Side-chain swaps in a minibinder against a HicB family protein

The target was a HicB family protein from Bacillota.

Target sequence: MISSLMEYNGYHAKVEFDQEDQIFIGLVLGINDSLNFHGESVKELTQSMHDCIDNYFDYCKKIGKEPERDFHKA

Starting binder sequence: LPRLVKRKMKIFVQKVPGRTERRMMRIIRKVLPMVFRYLMENRGVRGMEVLDMKPHKDSPTQTLYVVEVEVLQEA

The two are predicted to dock like this:
């Protein structure tokens, strides 16, 4: 595993390529909720990751939950 | 003895502008198994069932899945 595949706002994500649909699929690591994003290019994937994480903060604010942190990065 | 315990969790899937609904459904069919595989490998999950699927209330670019998972509880 690469030590840092993608990083945004203190979160790290694993990325897999799906050859059937020719698309990158990303999964945020180290938290209990599952945050998932995708893109057909690196630029699109990066924007999707940022949007995904930003929307997670909005969700947490709406339900009164503290956003989870990556516990594997002390 | 290990036993299965049911828990709820949330799976968020970020949409990308310009994707058709049909293409998003194909992508989601790839995302959910990837999540399940990750949970099996890293969280002791052995089963997963989608309970609810709804648009994110404050963001039309995101879909929220509420799932029930069966997790092996370590003895």
């Amino acid at each position: 595993m690469i030590s840092s595949l993608m990083e945004y706002n203190g979160y790290h994500a694993k990325v897999e390529f799906d050859q059937e649909d020719q698309i990158f699929i990303g999964l945020v690591l180290g938290i209990n909720d599952s945050l998932n994003f995708h893109g057909e290019s690196v630029k699109e994937l990066t924007q999707s990751m940022h949007d995904c994480i930003d929307n997670y903060f909005d969700y947490c604010k709406k339900i009164g939950k503290e956003p989870e942190r990556d516990f594997h990065k002390a | 003895l290990p036993r299965l315990v049911k828990r709820k969790m949330k799976i968020f899937v970020q949409k990308v502008p310009g994707r058709t609904e049909r293409r998003m459904m194909r992508i989601i069919r790839k995302v959910l198994p990837m999540v399940f595989r990750y949970l099996m490998e890293n969280r002791g999950v052995r089963g997963m069932e989608v309970l609810d699927m709804k648009p994110h209330k404050d963001s039309p670019t995101q879909t929220l899945y509420v799932v029930e998972v069966e997790v092996l509880q370590e003895a």

None of these binders was made or tested, so every structure and binding effect here is a prediction.

When the binder's Arg19 to Lys swap was modeled, the complex was essentially unaffected. From the same loop position, lysine kept both salt bridges to the target's Glu40 and Glu44 and still lay against Glu40. Either positive side chain apparently served at this stage, and the starting design remained the incumbent.

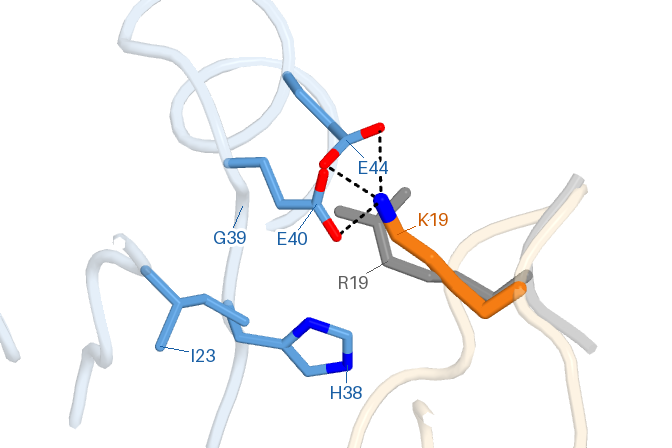
Arg19 to Lys, with the old side chain gray, the new one orange, and target residues including His38, Glu40 and Glu44 blue. Here and below, any dashes link polar atoms that lie close in one sampled model; a bond that most other predictions lack is treated as absent in the text.

Next came Lys10 to Arg, flagged as probably far tighter than the incumbent. In the first strand, lysine had paired its backbone with target Ser34 and hydrogen-bonded to target Tyr59. Arginine only grazed both, so its own contacts did not explain the gain. Changes elsewhere may have contributed, including a new hydrogen bond from binder Arg19 to target His38. This design became the incumbent.

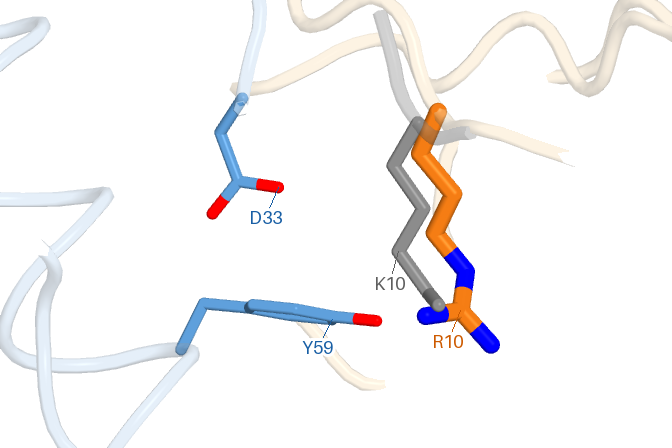
Lys10 to Arg, beside target Asp33 and Tyr59.

As a result of Met34 to Ile, predicted affinity decreased. Methionine had reached from the binder's helix to the target's Lys14, Glu16 and Ile25, whereas isoleucine met only Ile25. A long, flexible side chain probably covered this patch better than a short, branched one, and Met34 stayed.

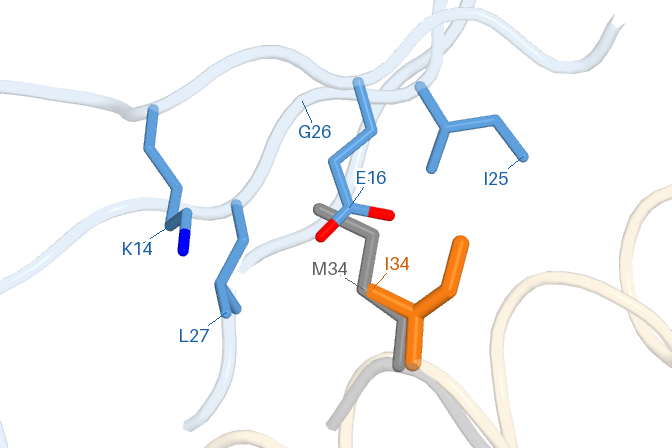
Met34 to Ile, with target Lys14, Glu16 and Ile25.

Benchmarked against the incumbent, the Arg43 to Met design ranked about equally for predicted binding. This loop residue gave up a hydrogen bond to the backbone of target Ile31 and settled against target Phe71. The nonpolar contact may have offset the polar one it replaced, and the swap was not kept.

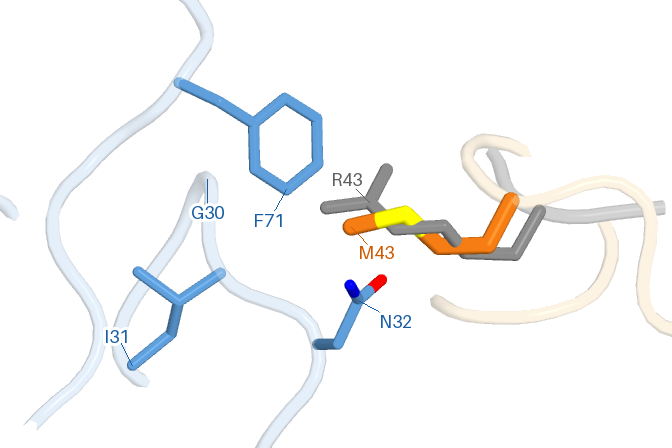
Arg43 to Met, near target Ile31 and Phe71.

With Arg19 changed to His, the complex was expected to be less stable. Arginine had held the target's Glu40 and Glu44 by salt bridges and His38 by a hydrogen bond, but histidine hardly reached any of them. Shorter and mostly uncharged, it seemed poorly suited to this acidic patch and was dropped.

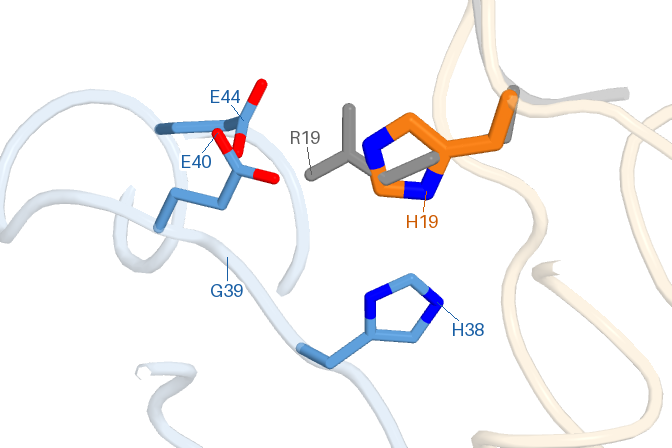
Arg19 to His, with target His38, Glu40 and Glu44.

The prediction for Val13 to Gln was that the binder would hold the target about as well as before. Valine, in the first strand, had only brushed target Asn36, while glutamine rested against it and hydrogen-bonded to its backbone. Such a bond may simply replace one made with water, and the incumbent stood.

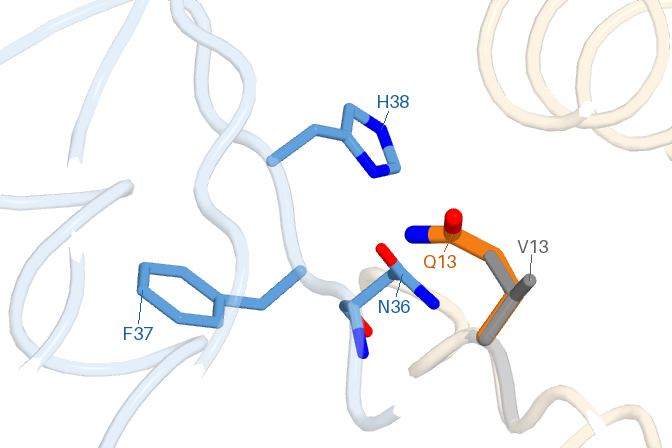
Val13 to Gln, alongside target Asn36, Phe37 and His38.

When Arg10 to Gln was modeled, the complex was destabilized. Both side chains merely skimmed the target's Ser34 and Tyr59, so local contacts offered little explanation. Losing a positive charge against an acidic target may have hurt, but charge could not be the whole story, since lysine had also trailed arginine here. Arg10 was retained.

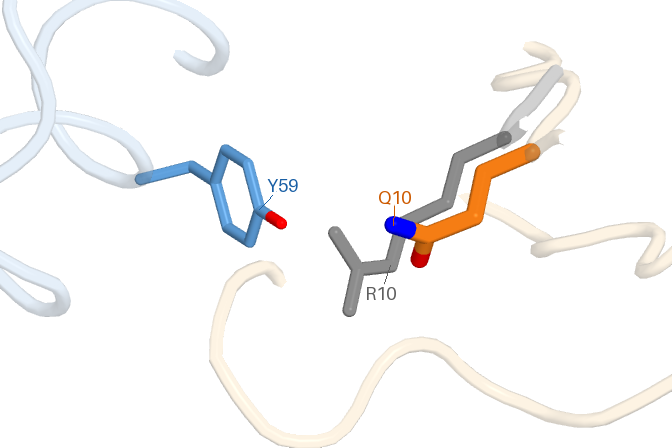
Arg10 to Gln, beside target Tyr59.

Arg19 to Lys came up again, now alongside Arg10, and was flagged as probably far looser than the incumbent. Lysine preserved the salt bridges to the target's Glu40 and Glu44 but lost the close fit against Glu40 and the hydrogen bond to target His38. The starting design had lacked that bond, which may be why the same swap had been harmless there. The contacts did not explain why lysine now cost more than histidine had. Arg19 stayed.

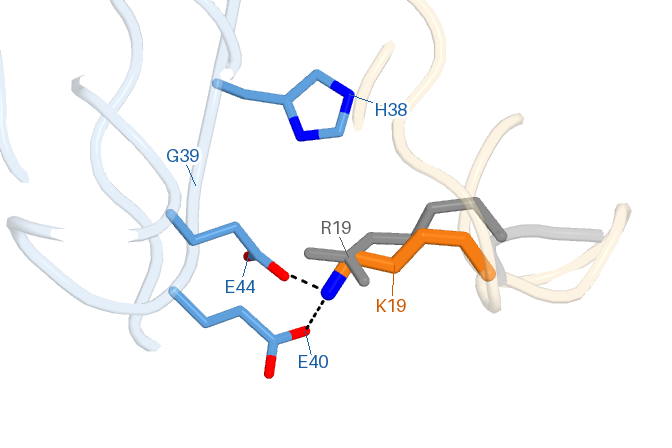
Arg19 to Lys, near target His38, Glu40 and Glu44.

After the swap of Thr63 to Asn, computed affinity held about steady. This loop position lost its hydrogen bond to target Asn55, while binder Arg10 gained backbone pairing with target Ser34. Either the changes balanced or neither mattered much, and the incumbent was unchanged.

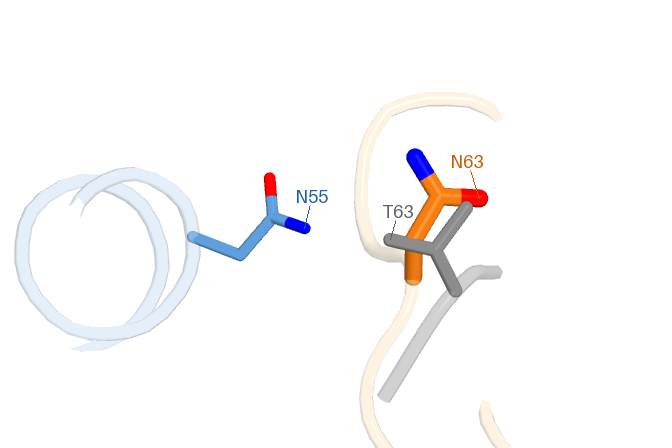
Thr63 to Asn, beside target Asn55.

Set against the incumbent, the Lys54 to Tyr design ranked higher for predicted binding. Lysine, in the second strand, had made no lasting contact with the target. Tyrosine hydrogen-bonded to target Tyr59, and binder Arg10 again paired with the backbone of target Ser34. The rigid ring plausibly held its hydroxyl in place where a mobile lysine had found no partner. Tyr54 joined Arg10 in the new incumbent.

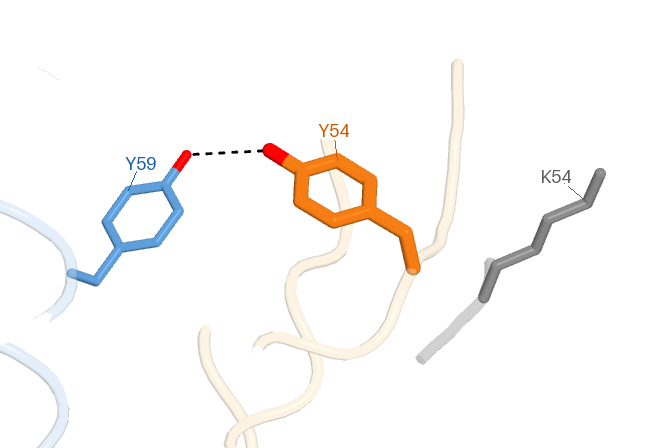
Lys54 to Tyr, beside target Tyr59.

Once the binder acquired Ile27 to Arg, the modeled complex was less stable. Arginine maintained this helix position's contacts with the target's Ile23 and His38 and even added salt bridges to its Asp21 and Glu40. However, binder Arg19 lost its hydrogen bond to target His38. That loss, or the cost of putting a charge in a partly nonpolar spot, may have outweighed the additions, and Ile27 remained.

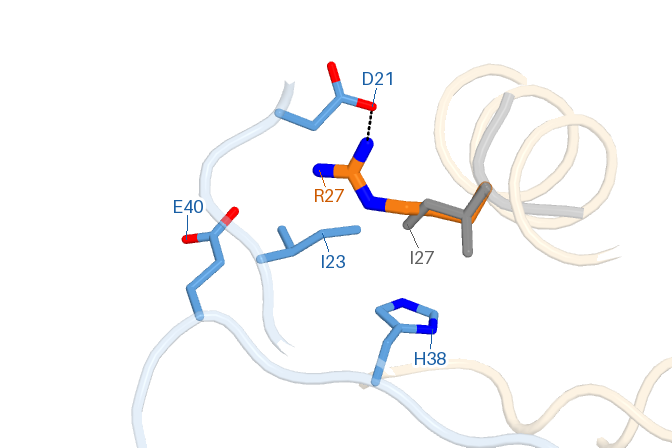
Ile27 to Arg, among target Asp21, Ile23, His38 and Glu40.

For Gln62 to Lys, the forecast was no real difference in binding. Glutamine in this loop had both touched and hydrogen-bonded to target Asn55, and lysine kept the contact without the bond. As with binder Thr63, a loop hydrogen bond to this residue appeared dispensable. The swap was set aside.

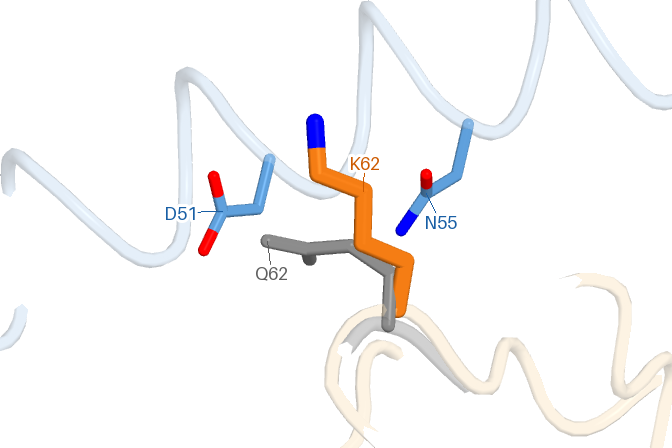
Gln62 to Lys, near target Asp51 and Asn55.

Modeling Lys30 to Ala destabilized the complex. From the helix, lysine had formed salt bridges with the target's Asp18, Glu20 and Asp21, and alanine lost them all. The acidic cluster probably needed a positive partner with some reach, and new contacts further along the helix did not make up the difference. Lys30 was kept.

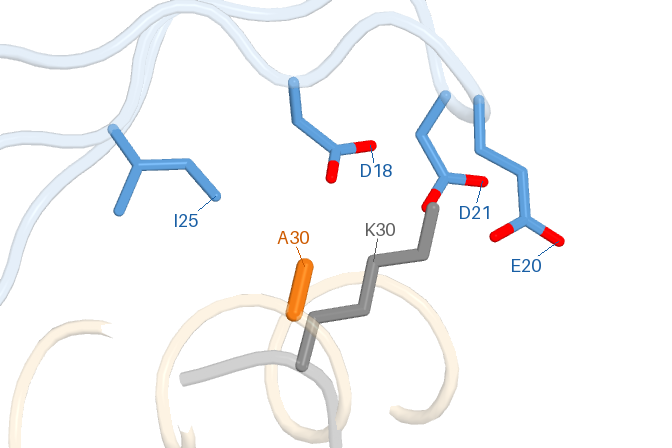
Lys30 to Ala, with target Asp18, Glu20 and Asp21.

The binder's Asp58 to Pro swap was flagged as probably tighter than the incumbent. This loop aspartate had made a salt bridge to target Lys62, but it also sat close to the target's own Asp58, a like charge. Proline gave up the bridge and nestled against the target's Asn55 and Asp58. Relief of repulsion, perhaps helped by a stiffer loop, was a likely reason, and Pro58 was carried forward.

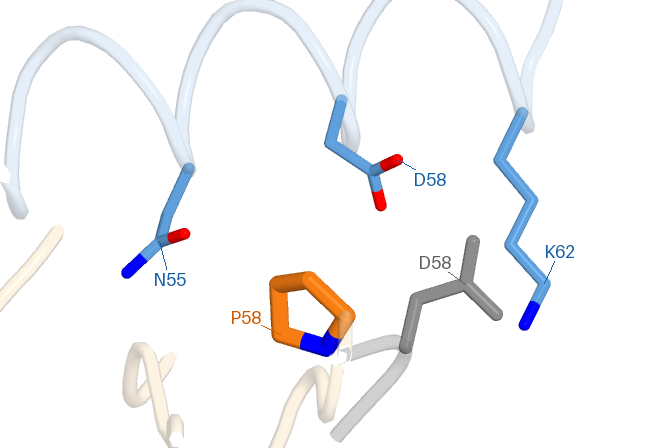
Binder Asp58 to Pro, with target Asn55, Asp58 and Lys62.

As a result of Phe12 to Thr, predicted affinity fell. The first strand kept its backbone bonds to the target's Ser34 and Asn36. But the ring had lain against the target's Asp33, Leu35, Tyr56 and Tyr59, and threonine reached only Leu35. Binder Tyr54 and His56 also lost hydrogen bonds to the target, suggesting that the ring supported the surrounding interface. Phe12 stayed.

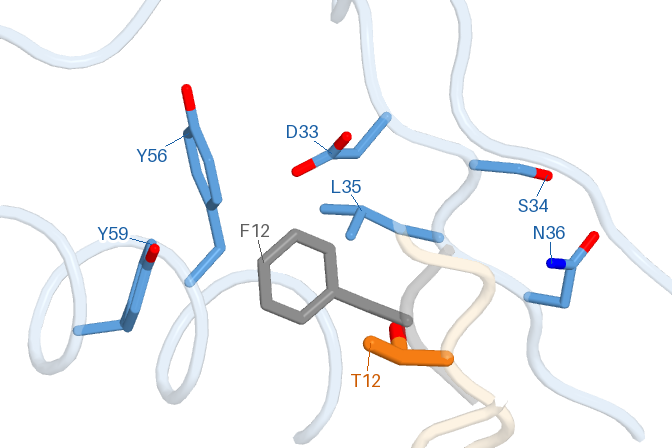
Phe12 to Thr, among target Asp33, Leu35, Tyr56 and Tyr59.

Compared with the incumbent, the Val13 to His design ranked about level for computed binding. Where valine had scarcely met the target, histidine lay along its Asn36, Phe37 and His38 and hydrogen-bonded to the last. As with glutamine here, extra contacts brought no clear benefit, and valine remained.

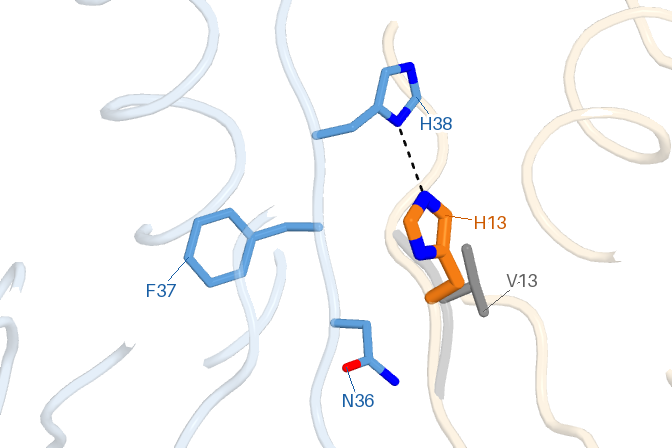
Val13 to His, alongside target Asn36, Phe37 and His38.

Given Arg43 to Gln, the complex was expected to be about as stable as before. Glutamine lost both the hydrogen bond to the backbone of target Ile31 and the contact with target Phe71. Together with the methionine result, this suggested that the loop position contributed little, and the incumbent stood.

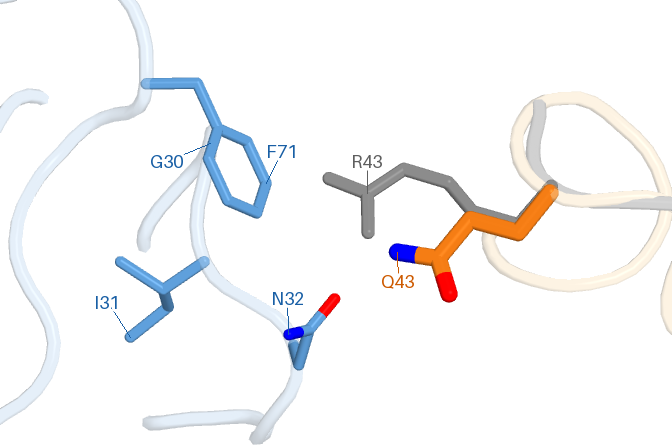
Arg43 to Gln, near target Ile31 and Phe71.

The best design overall combined Lys10 to Arg, Lys54 to Tyr and Asp58 to Pro. It ranked far above the start for predicted binding, and its interface was modeled with confidence.

Final binder sequence: LPRLVKRKMRIFVQKVPGRTERRMMRIIRKVLPMVFRYLMENRGVRGMEVLDMYPHKPSPTQTLYVVEVEVLQEA

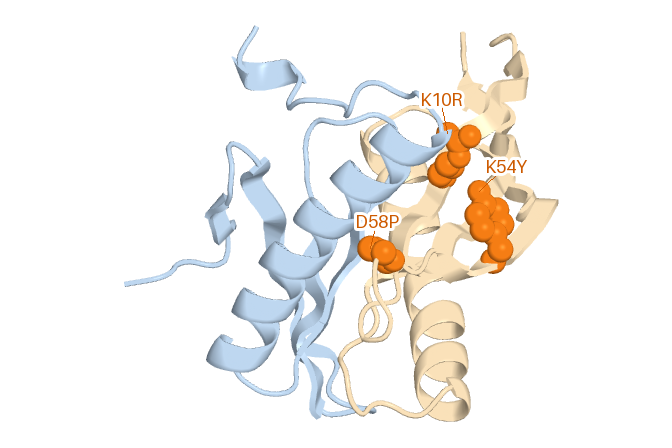
The final complex, with the target pale blue, the binder pale orange and the side chains that differ from the start as orange spheres.

Taken together, the predictions favored a binder whose first strand paired with the target's Ser34 and Asn36, carrying arginine at position 10 and an aromatic ring at 12. Facing the target's helix, they favored a tyrosine at binder position 54 to meet target Tyr59, and an uncharged proline at 58 beside target Asp58. The target's acidic patches called for long, positive side chains: binder Lys30 for one and binder Arg19, which could also reach target His38, for the other. Nonpolar Ile27 and the long, flexible Met34 suited the binder's helix.

Binder positions 13, 43, 62 and 63 tolerated the swaps tried without gaining from them. What the predictions argued against was shortening the side chains at binder positions 10, 12, 19, 30 and 34, putting arginine at 27, or leaving a negative charge next to the target's Asp58.